Antibody variants against a Parcubacteria S1-like domain

The starting design was an antibody Fv that sat mainly over one loop of an S1-like domain-containing protein from the Parcubacteria group, with its heavy chain also reaching the target's N-terminal segment. All structures and binding effects described here were predicted by computer, and none was measured in a laboratory.

Target sequence: MNEKEPVVYGTVMEVLPNTLFRVVLDGATEPIIAYLAGKMRKFRIRVLIGDKVELITDPYGGRARITRRKTESSGSGPRPARRRK

Starting design: VH: EVQLLESGGGLVQPGGSLRLSCAASGFTFKNYVDSWVRQAPGKGLEWVSSIISTSSYIYYADSVKGRFTISRDNSKNTLYLQMNSLRAEDTAVYYCARVGLPLYPSPGDVAVWGQGTTVTVSS VL: QAVLTQPASLSASPGASASLTCTLRSGLDVDFDAVYWYQQKPGSPPQYLLRYFSDSSKQQGSGVPSRFSGSKDASANAGILLISGLQSEDEADYYCMIGHDSKEVFGGGTKLTVL

Predicted structure:
């Protein structure tokens, strides 16, 4: 398969009802609405405010799908915790 | 206000090649998905291939993967479909279509279709 | 299993309403998708009618009469195209479409007959 998925990254700004999330994509100022991909729900992966997430957007206007939660690991080393993941 | 016009259809033998063109007028290729959709005689609509204007990501239907190549020339506002190794089941009217990306708001119609060009694959 | 299922045909009287369904297969949730509707008359290309994601996120095609509207039936997992005040010119094939894995998926189409 030589096709690429439209993968983007963002930060969770708000946890909404029905397992929805308000996410601001990297480089954007306006949030989008996203939901957890089925495998994340199957494995009960929790997503919290401030988490960095990987998403696949729907170019046709559906809700974006969170496919992975990234651990807080940006930068060169351990940092003080701001929020548990 | 936006118009799409296909050309390049015709009669070709199995194993042959054709190149379809879709000329766009009335707007730029920003913030759209450009697609080829075909319709065999008496049948429904079948998506063939798309190219996303913002990322240039390209997608193909399994039935055409490896034989067809979608491309775009932004300087000419033209979408292409290179069709190789043509088969009888590729016989159809080929439409180009453009769908606006809703996550990148723009004014005007969300979707536009061309008039279609007929491809017949027969010996 | 088809991703989108539309009934093959539907008949309705002039002046009545027609409700055309576009049902997503099990495992998909129509609440997560924008549903596009197209009309096609014999010998002509398809024409865009409307897109419906929600009441706050929808778009009517240019020149498409307000008697065409979109909605969703969550209990049926379906997009709905409602055509009220049917006219003879509404006799056509109607296709739904969604994005699925960044690809376009069309329903099989419904032939609407106005008798």
């Amino acid at each position: 398969m030589n096709e690429k998925e439209p993968v983007v990254y963002g930060t969770v700004m708000e946890v909404l009802p029905n397992t929805l999330f308000r996410v601001v994509l990297d480089g954007a100022t306006e949030p989008i609405i996203a939901y957890l991909a089925g495998k994340m729900r199957k494995f009960r992966i929790r997503v919290l405010i401030g988490d960095k997430v990987e998403l696949i957007t729907d170019p046709y206007g559906g809700r974006a799908r969170i496919t992975r939660r990234k651990t807080e690991s940006s930068g060169s080393g351990p940092r003080p915790a701001r929020r548990r993941k | 206000e936006v118009q799409l016009l296909e050309s390049g259809g015709g009669l070709v033998q199995p194993g042959g090649s054709l190149r379809l063109s879709c000329a766009a007028s009335g707007f730029t290729f920003k913030n759209y998905v450009d697609s080829w959709v075909r319709q065999a005689p008496g049948k429904g609509l079948e998506w063939v291939s798309s190219i996303i204007s913002t990322s240039s990501y390209i997608y193909y239907a399994d039935s055409v993967k490896g034989r067809f190549t979608i491309s775009r020339d932004n300087s000419k506002n033209t979408l292409y479909l290179q069709m190789n190794s043509l088969r009888a089941e590729d016989t159809a009217v080929y439409y180009c279509a453009r769908v606006g990306l809703p996550l990148y708001p723009s004014p005007g119609d969300v979707a536009v279709w061309g008039q279609g060009t007929t491809v017949t694959v027969s010996s | 299993q088809a991703v989108l299922t539309q009934p093959a045909s539907l008949s309705a009287s002039p002046g009545a309403s027609a409700s055309l369904t576009c049902t997503l297969r099990s495992g998909l949730d129509v609440d997560f998708d924008a549903v596009y509707w197209y009309q096609q008359k014999p010998g002509s290309p398809p024409q865009y009618l409307l897109r419906y994601f929600s009441d706050s996120s929808k778009q009517q095609g240019s020149g498409v009469p307000s008697r065409f509207s979109g909605s969703k039936d969550a209990s049926a997992n379906a997009g709905i195209l409602l055509i009220s005040g049917l006219q003879s010119e509404d006799e056509a094939d109607y296709y739904c479409m969604i994005g699925h894995d960044s690809k376009e998926v069309f329903g099989g189409g419904t032939k609407l007959t106005v008798l």

Numbering runs sequentially along each chain. Antibody residues are marked heavy or light, and unmarked residues belong to the target.

Target Y60 lay at the centre of the interface, surrounded by heavy V33, heavy V99, heavy P102, light Y36, light M97 and light E104. Light Y36 hydrogen-bonded to its backbone, and light E104 gave it another hydrogen bond. Next door, P59 rested against heavy I52, heavy L101 and light S102. On one flank, heavy Y57 and heavy Y59 covered the stretch from E3 to P6, and on the other, light D31 and light F32 held R63. Each variant was made from the current lead and compared with it, beginning with this design.

Light D31->E lengthened a CDR-L1 side chain that formed a salt bridge with R63. The edit was predicted to be harmless but brought no gain, and it was not kept. The glutamate met R63 through a hydrogen bond from its own backbone instead, so one polar contact may simply have replaced another.

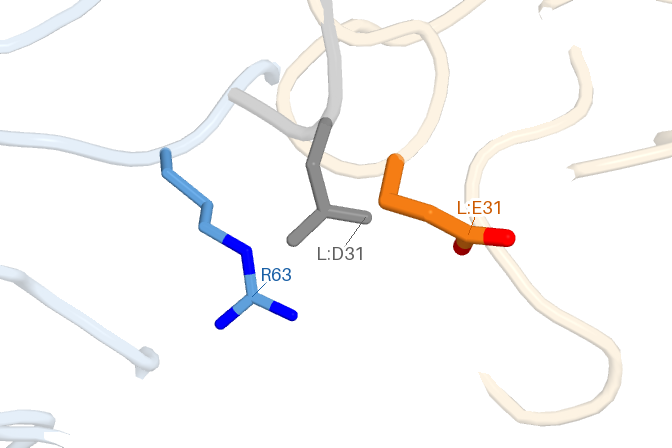
Light D31->E beside target R63, with the old side chain in gray, the new one in orange and target residues in blue. Each close-up shows one of several predicted models, with close polar atoms joined by dashes; the discussion ignores those that don't recur across predictions.

Heavy Y59->F removed the hydroxyl from a CDR-H2 tyrosine that lay against E3 and K4 and hydrogen-bonded to the K4 backbone. Predicted stability stayed about the same, and the current lead stood. The phenylalanine rested on E5, while light D101 gained a salt bridge with R65. The lost hydrogen bond was probably either minor or offset by these contacts.

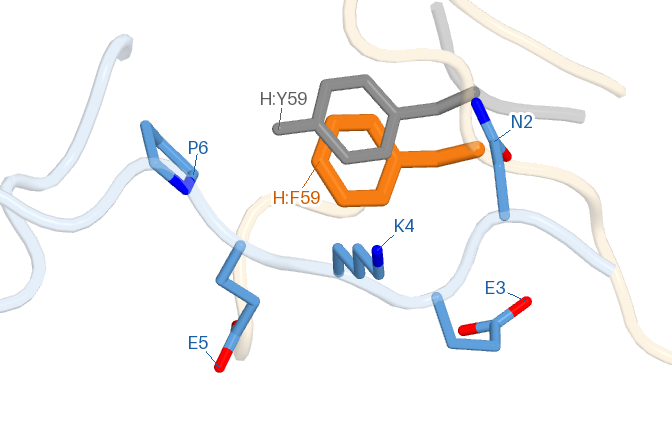
Heavy Y59->F with target residues N2 through P6.

Light K103->L put a hydrophobic residue in place of a CDR-L3 lysine that was salt-bridged to E3. This was predicted to be neutral and was set aside. The leucine found no steady partner and the antibody shifted, losing the light D31 salt bridge and some packing on P59 and Y60. The contacts do not explain why these losses cost so little.

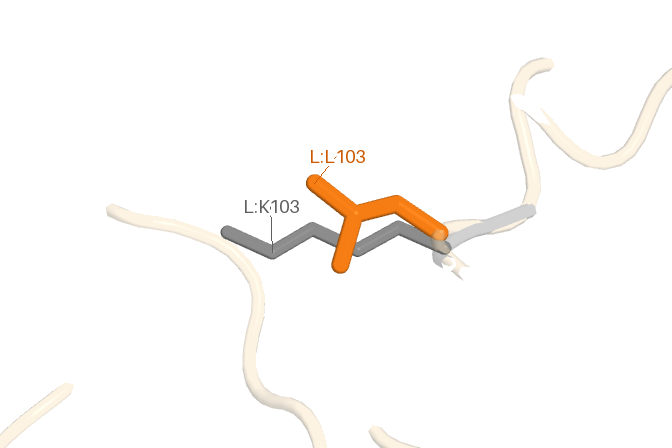
Light K103->L, with the old antibody laid onto the new pose.

Heavy P102->Q replaced the CDR-H3 proline that sat against Y60 and G61. It was predicted neither to stabilize nor to destabilize the complex, so proline stayed. Glutamine kept both contacts and added a backbone-to-backbone hydrogen bond with P59, plausibly using the amide hydrogen that proline lacks. Heavy Y57 also bonded to the E5 backbone, but heavy V33 came away from Y60, which may have cancelled the gains.

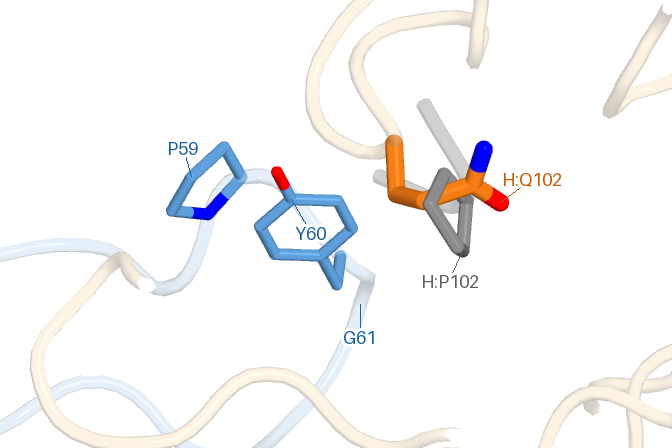
Heavy P102->Q with target P59, Y60 and G61.

Heavy Y57->S and light D33->A were made together. The tyrosine had stretched across K4, E5 and P6, and the aspartate had sat near the like charge of D58. The pair was predicted to be harmless, without benefit, and neither edit was kept. Serine only grazed P6, as alanine did G62. Relief of repulsion might have balanced lost packing, or both edits might have mattered little.

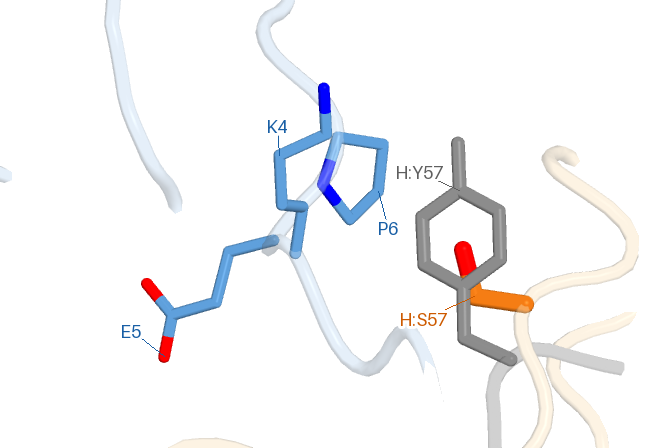
Heavy Y57->S with target K4, E5 and P6.

Heavy I58->T made a CDR-H2 residue that just brushed E3 smaller and more polar. The predicted effect was negligible, and the current lead was unchanged. Threonine had no lasting target contact, but the pose moved. Heavy S55 reached P6 and heavy Y59 switched its hydrogen bond from K4 to E5, while CDR-L1 lost its salt bridge and its contact with Y35. The flanks seemed able to adopt several comparable arrangements.

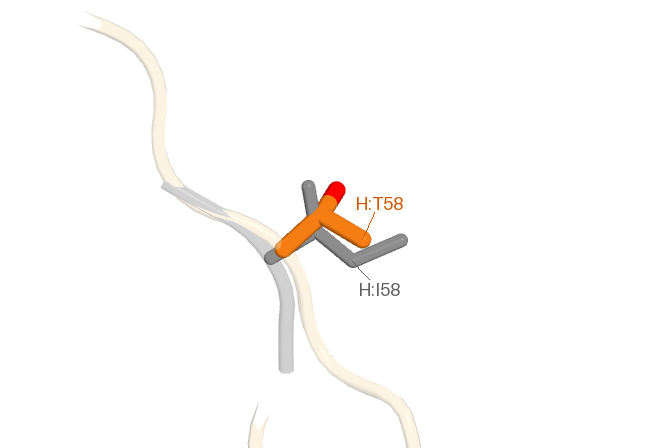
Heavy I58->T, with the old antibody superimposed on the new pose.

Light D101->I exchanged a CDR-L3 aspartate with no steady target contact for a branched hydrophobic residue. The complex was predicted to be about as stable as before, and aspartate was retained. Isoleucine only skimmed E5, probably burying too little surface to matter.

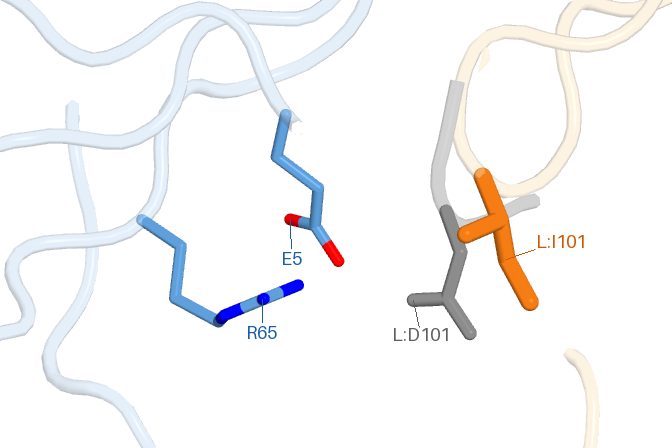
Light D101->I with target E5 and R65.

Heavy P102->F placed an aromatic ring where proline touched Y60 and G61. It was predicted to stabilize the complex, and this variant became the current lead. Phenylalanine kept those contacts and formed a backbone-to-backbone hydrogen bond with P59. Elsewhere, light F32 moved from Y35 to the hydrophobic strand residues L20 and I33, heavy Y59 traded its K4 hydrogen bond for packing on E5, and light D31 lost its salt bridge. Glutamine had made the same backbone bond without benefit, so that bond alone was unlikely to be the cause. The ring probably fitted better against Y60 and the flat surface at G61, and the repacking of light F32 may have contributed.

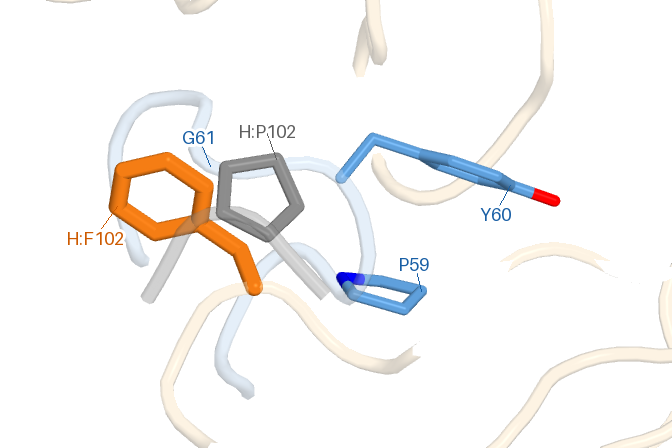
Heavy P102->F with target P59, Y60 and G61.

Heavy Y57->S was then made alone, again removing the ring that spanned K4, E5 and P6. The prediction was neutral, and tyrosine remained. Serine hydrogen-bonded to the K4 backbone, which may have compensated for the packing. Taken with the earlier paired variant, this suggested that the N-terminal segment did not need a large side chain here.

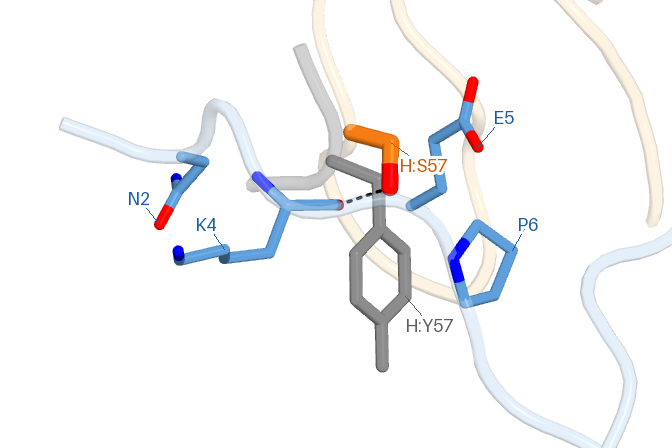
Heavy Y57->S with target N2, K4, E5 and P6.

Light F53->Y added a hydroxyl to a CDR-L2 ring that made only glancing contact with G61 in the current lead. The edit was predicted to be helpful and was carried forward. Tyrosine touched G61 just as lightly, and the contact changes lay elsewhere. Heavy Y57 left K4 and reached V7 and I56, while heavy Y59 came off E5 and light S102 came off P59. An indirect effect on the fit is possible, but the local contacts offer no explanation.

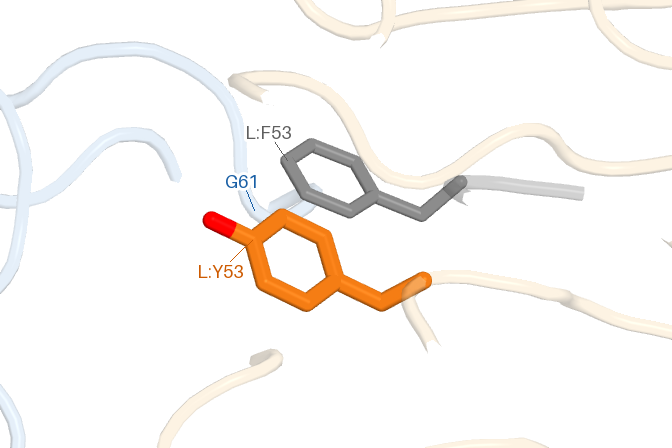
Light F53->Y with target G61.

Light G99->T introduced a branched side chain at a CDR-L3 glycine lying just within reach of D58, Y60 and G62. It was predicted to destabilize the complex severely and was dropped. Threonine pressed against D58 and Y60, and the antibody shifted. Heavy S35 gained a hydrogen bond to Y60, but heavy I52 lost P6 and heavy Y57 lost V7 and I56. Glycine had probably left room for the target loop to seat, so the new contacts more likely reflected crowding than a closer fit.

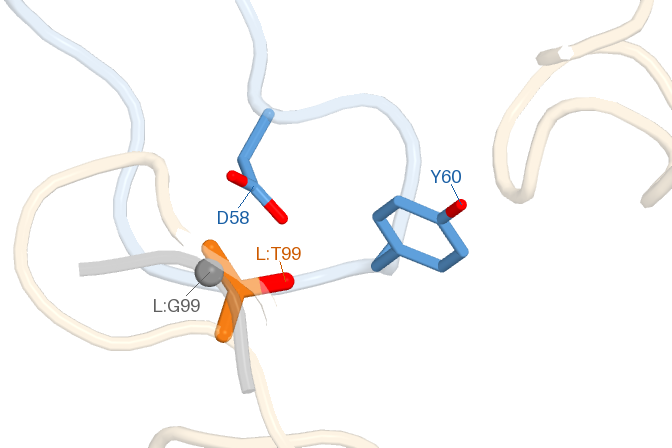
Light G99->T with target D58 and Y60.

Heavy Y104->F took the hydroxyl off a CDR-H3 tyrosine that leaned on K4. The change was predicted to be harmless but no improvement, and it was not adopted. Phenylalanine made no consistent target contact. Light S102 regained P59, while the heavy chain gave up packing on P6, V7 and I56, which suggested that those peripheral contacts were worth little.

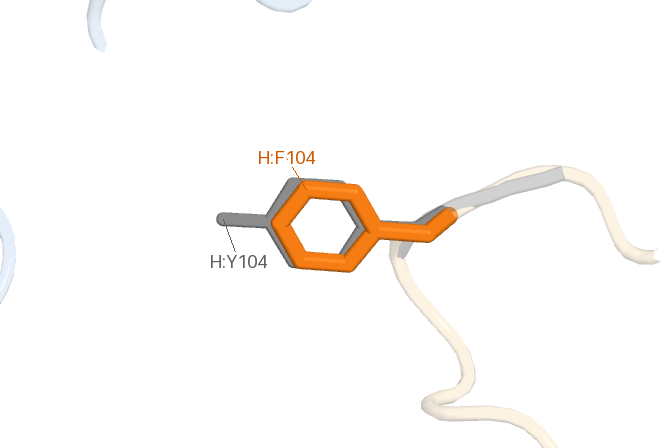
Heavy Y104->F, with the old antibody laid onto the new pose.

Heavy T54->E brought a negative charge to a CDR-H2 position that lightly touched E3, K4 and E5. Predicted stability was essentially unchanged, and threonine stayed. Glutamate found no steady partner, while heavy I52 slipped off P6 and heavy Y57 off V7. With K4 set between two acidic residues, this stretch may have offered little net attraction for another acid.

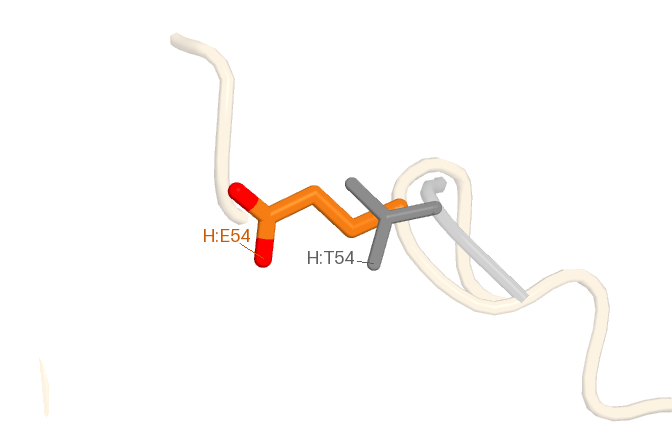
Heavy T54->E, with the old antibody superimposed on the new pose.

Heavy S56->G and heavy L101->E were combined in one variant. The CDR-H2 serine had no regular target contact, and the CDR-H3 leucine rested on P59. Together they were predicted to stabilize the complex, and both entered the current lead. Glycine just reached N2, and glutamate maintained the packing on P59. Heavy S55 took over P6 from heavy I52, heavy Y57 returned to K4 from V7 and I56, and heavy Y59 hydrogen-bonded to E5. Glycine may have let CDR-H2 settle differently, and glutamate may have suited the nearby K4, although no salt bridge appeared. Neither edit was tried alone, so the credit cannot be divided.

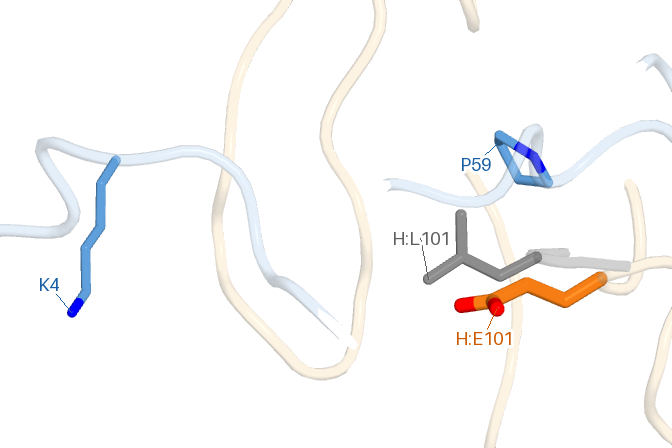
Heavy L101->E with target K4 and P59.

Heavy G100->Q added a long polar side chain at a CDR-H3 glycine that grazed P59. It was predicted to be neutral and was not kept. Glutamine made equally faint contact with P59, suggesting that this position, unlike light G99, had room for a side chain but little for it to engage.

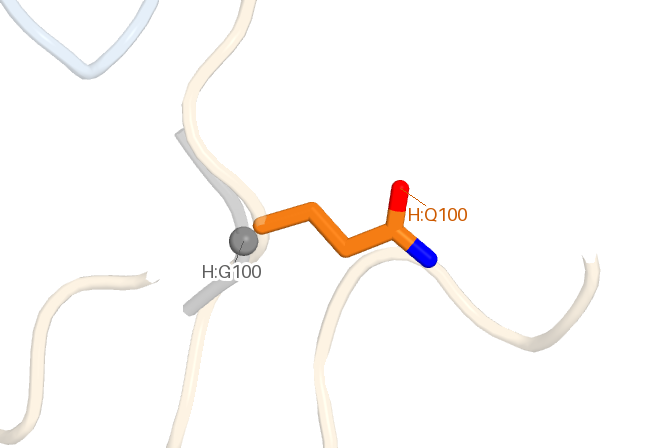
A close-up of heavy G100->Q.

The best design overall carried heavy S56->G, heavy L101->E, heavy P102->F and light F53->Y. It was predicted to form a far more stable complex than the starting design, and its interface was modelled with confidence.

Final design: VH: EVQLLESGGGLVQPGGSLRLSCAASGFTFKNYVDSWVRQAPGKGLEWVSSIISTSGYIYYADSVKGRFTISRDNSKNTLYLQMNSLRAEDTAVYYCARVGEFLYPSPGDVAVWGQGTTVTVSS VL: QAVLTQPASLSASPGASASLTCTLRSGLDVDFDAVYWYQQKPGSPPQYLLRYYSDSSKQQGSGVPSRFSGSKDASANAGILLISGLQSEDEADYYCMIGHDSKEVFGGGTKLTVL

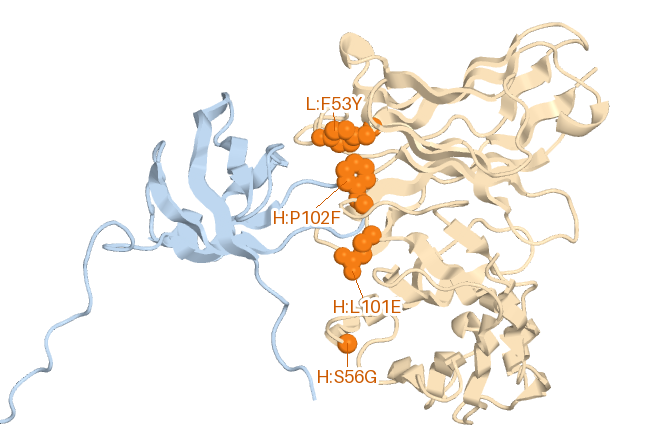
The whole final complex, with the target in pale blue, the antibody in pale orange and the side chains that differ from the start as orange spheres.

Taken together, the predictions favored a binder that enclosed the target loop from D58 to R63, above all Y60. In the final design, hydrophobic side chains at heavy V33, heavy V99 and light M97 lined its pocket, and light Y36 and light E104 supplied hydrogen bonds, though none of these was varied. At heavy 102, phenylalanine was favored over proline or glutamine, combining an aromatic ring with a backbone able to bond to P59. Beside the pocket, light F32 covered L20, I33 and R63, while light H100 and light S102 hydrogen-bonded to the stretch at T57 and D58. Light D101 paired with R65 and Y35, although it had been replaceable in the starting design.

The predictions also favored tyrosine at light 53, for reasons the contacts left unclear, and glycine at heavy 56 together with glutamate at heavy 101. The edge facing the target's N-terminus tolerated varied side chains, and the starting salt bridges to E3 and R63 appeared dispensable. The main thing to avoid was added bulk at light 99, where threonine was predicted to be very harmful and glycine seemed to leave the space that D58 and Y60 needed.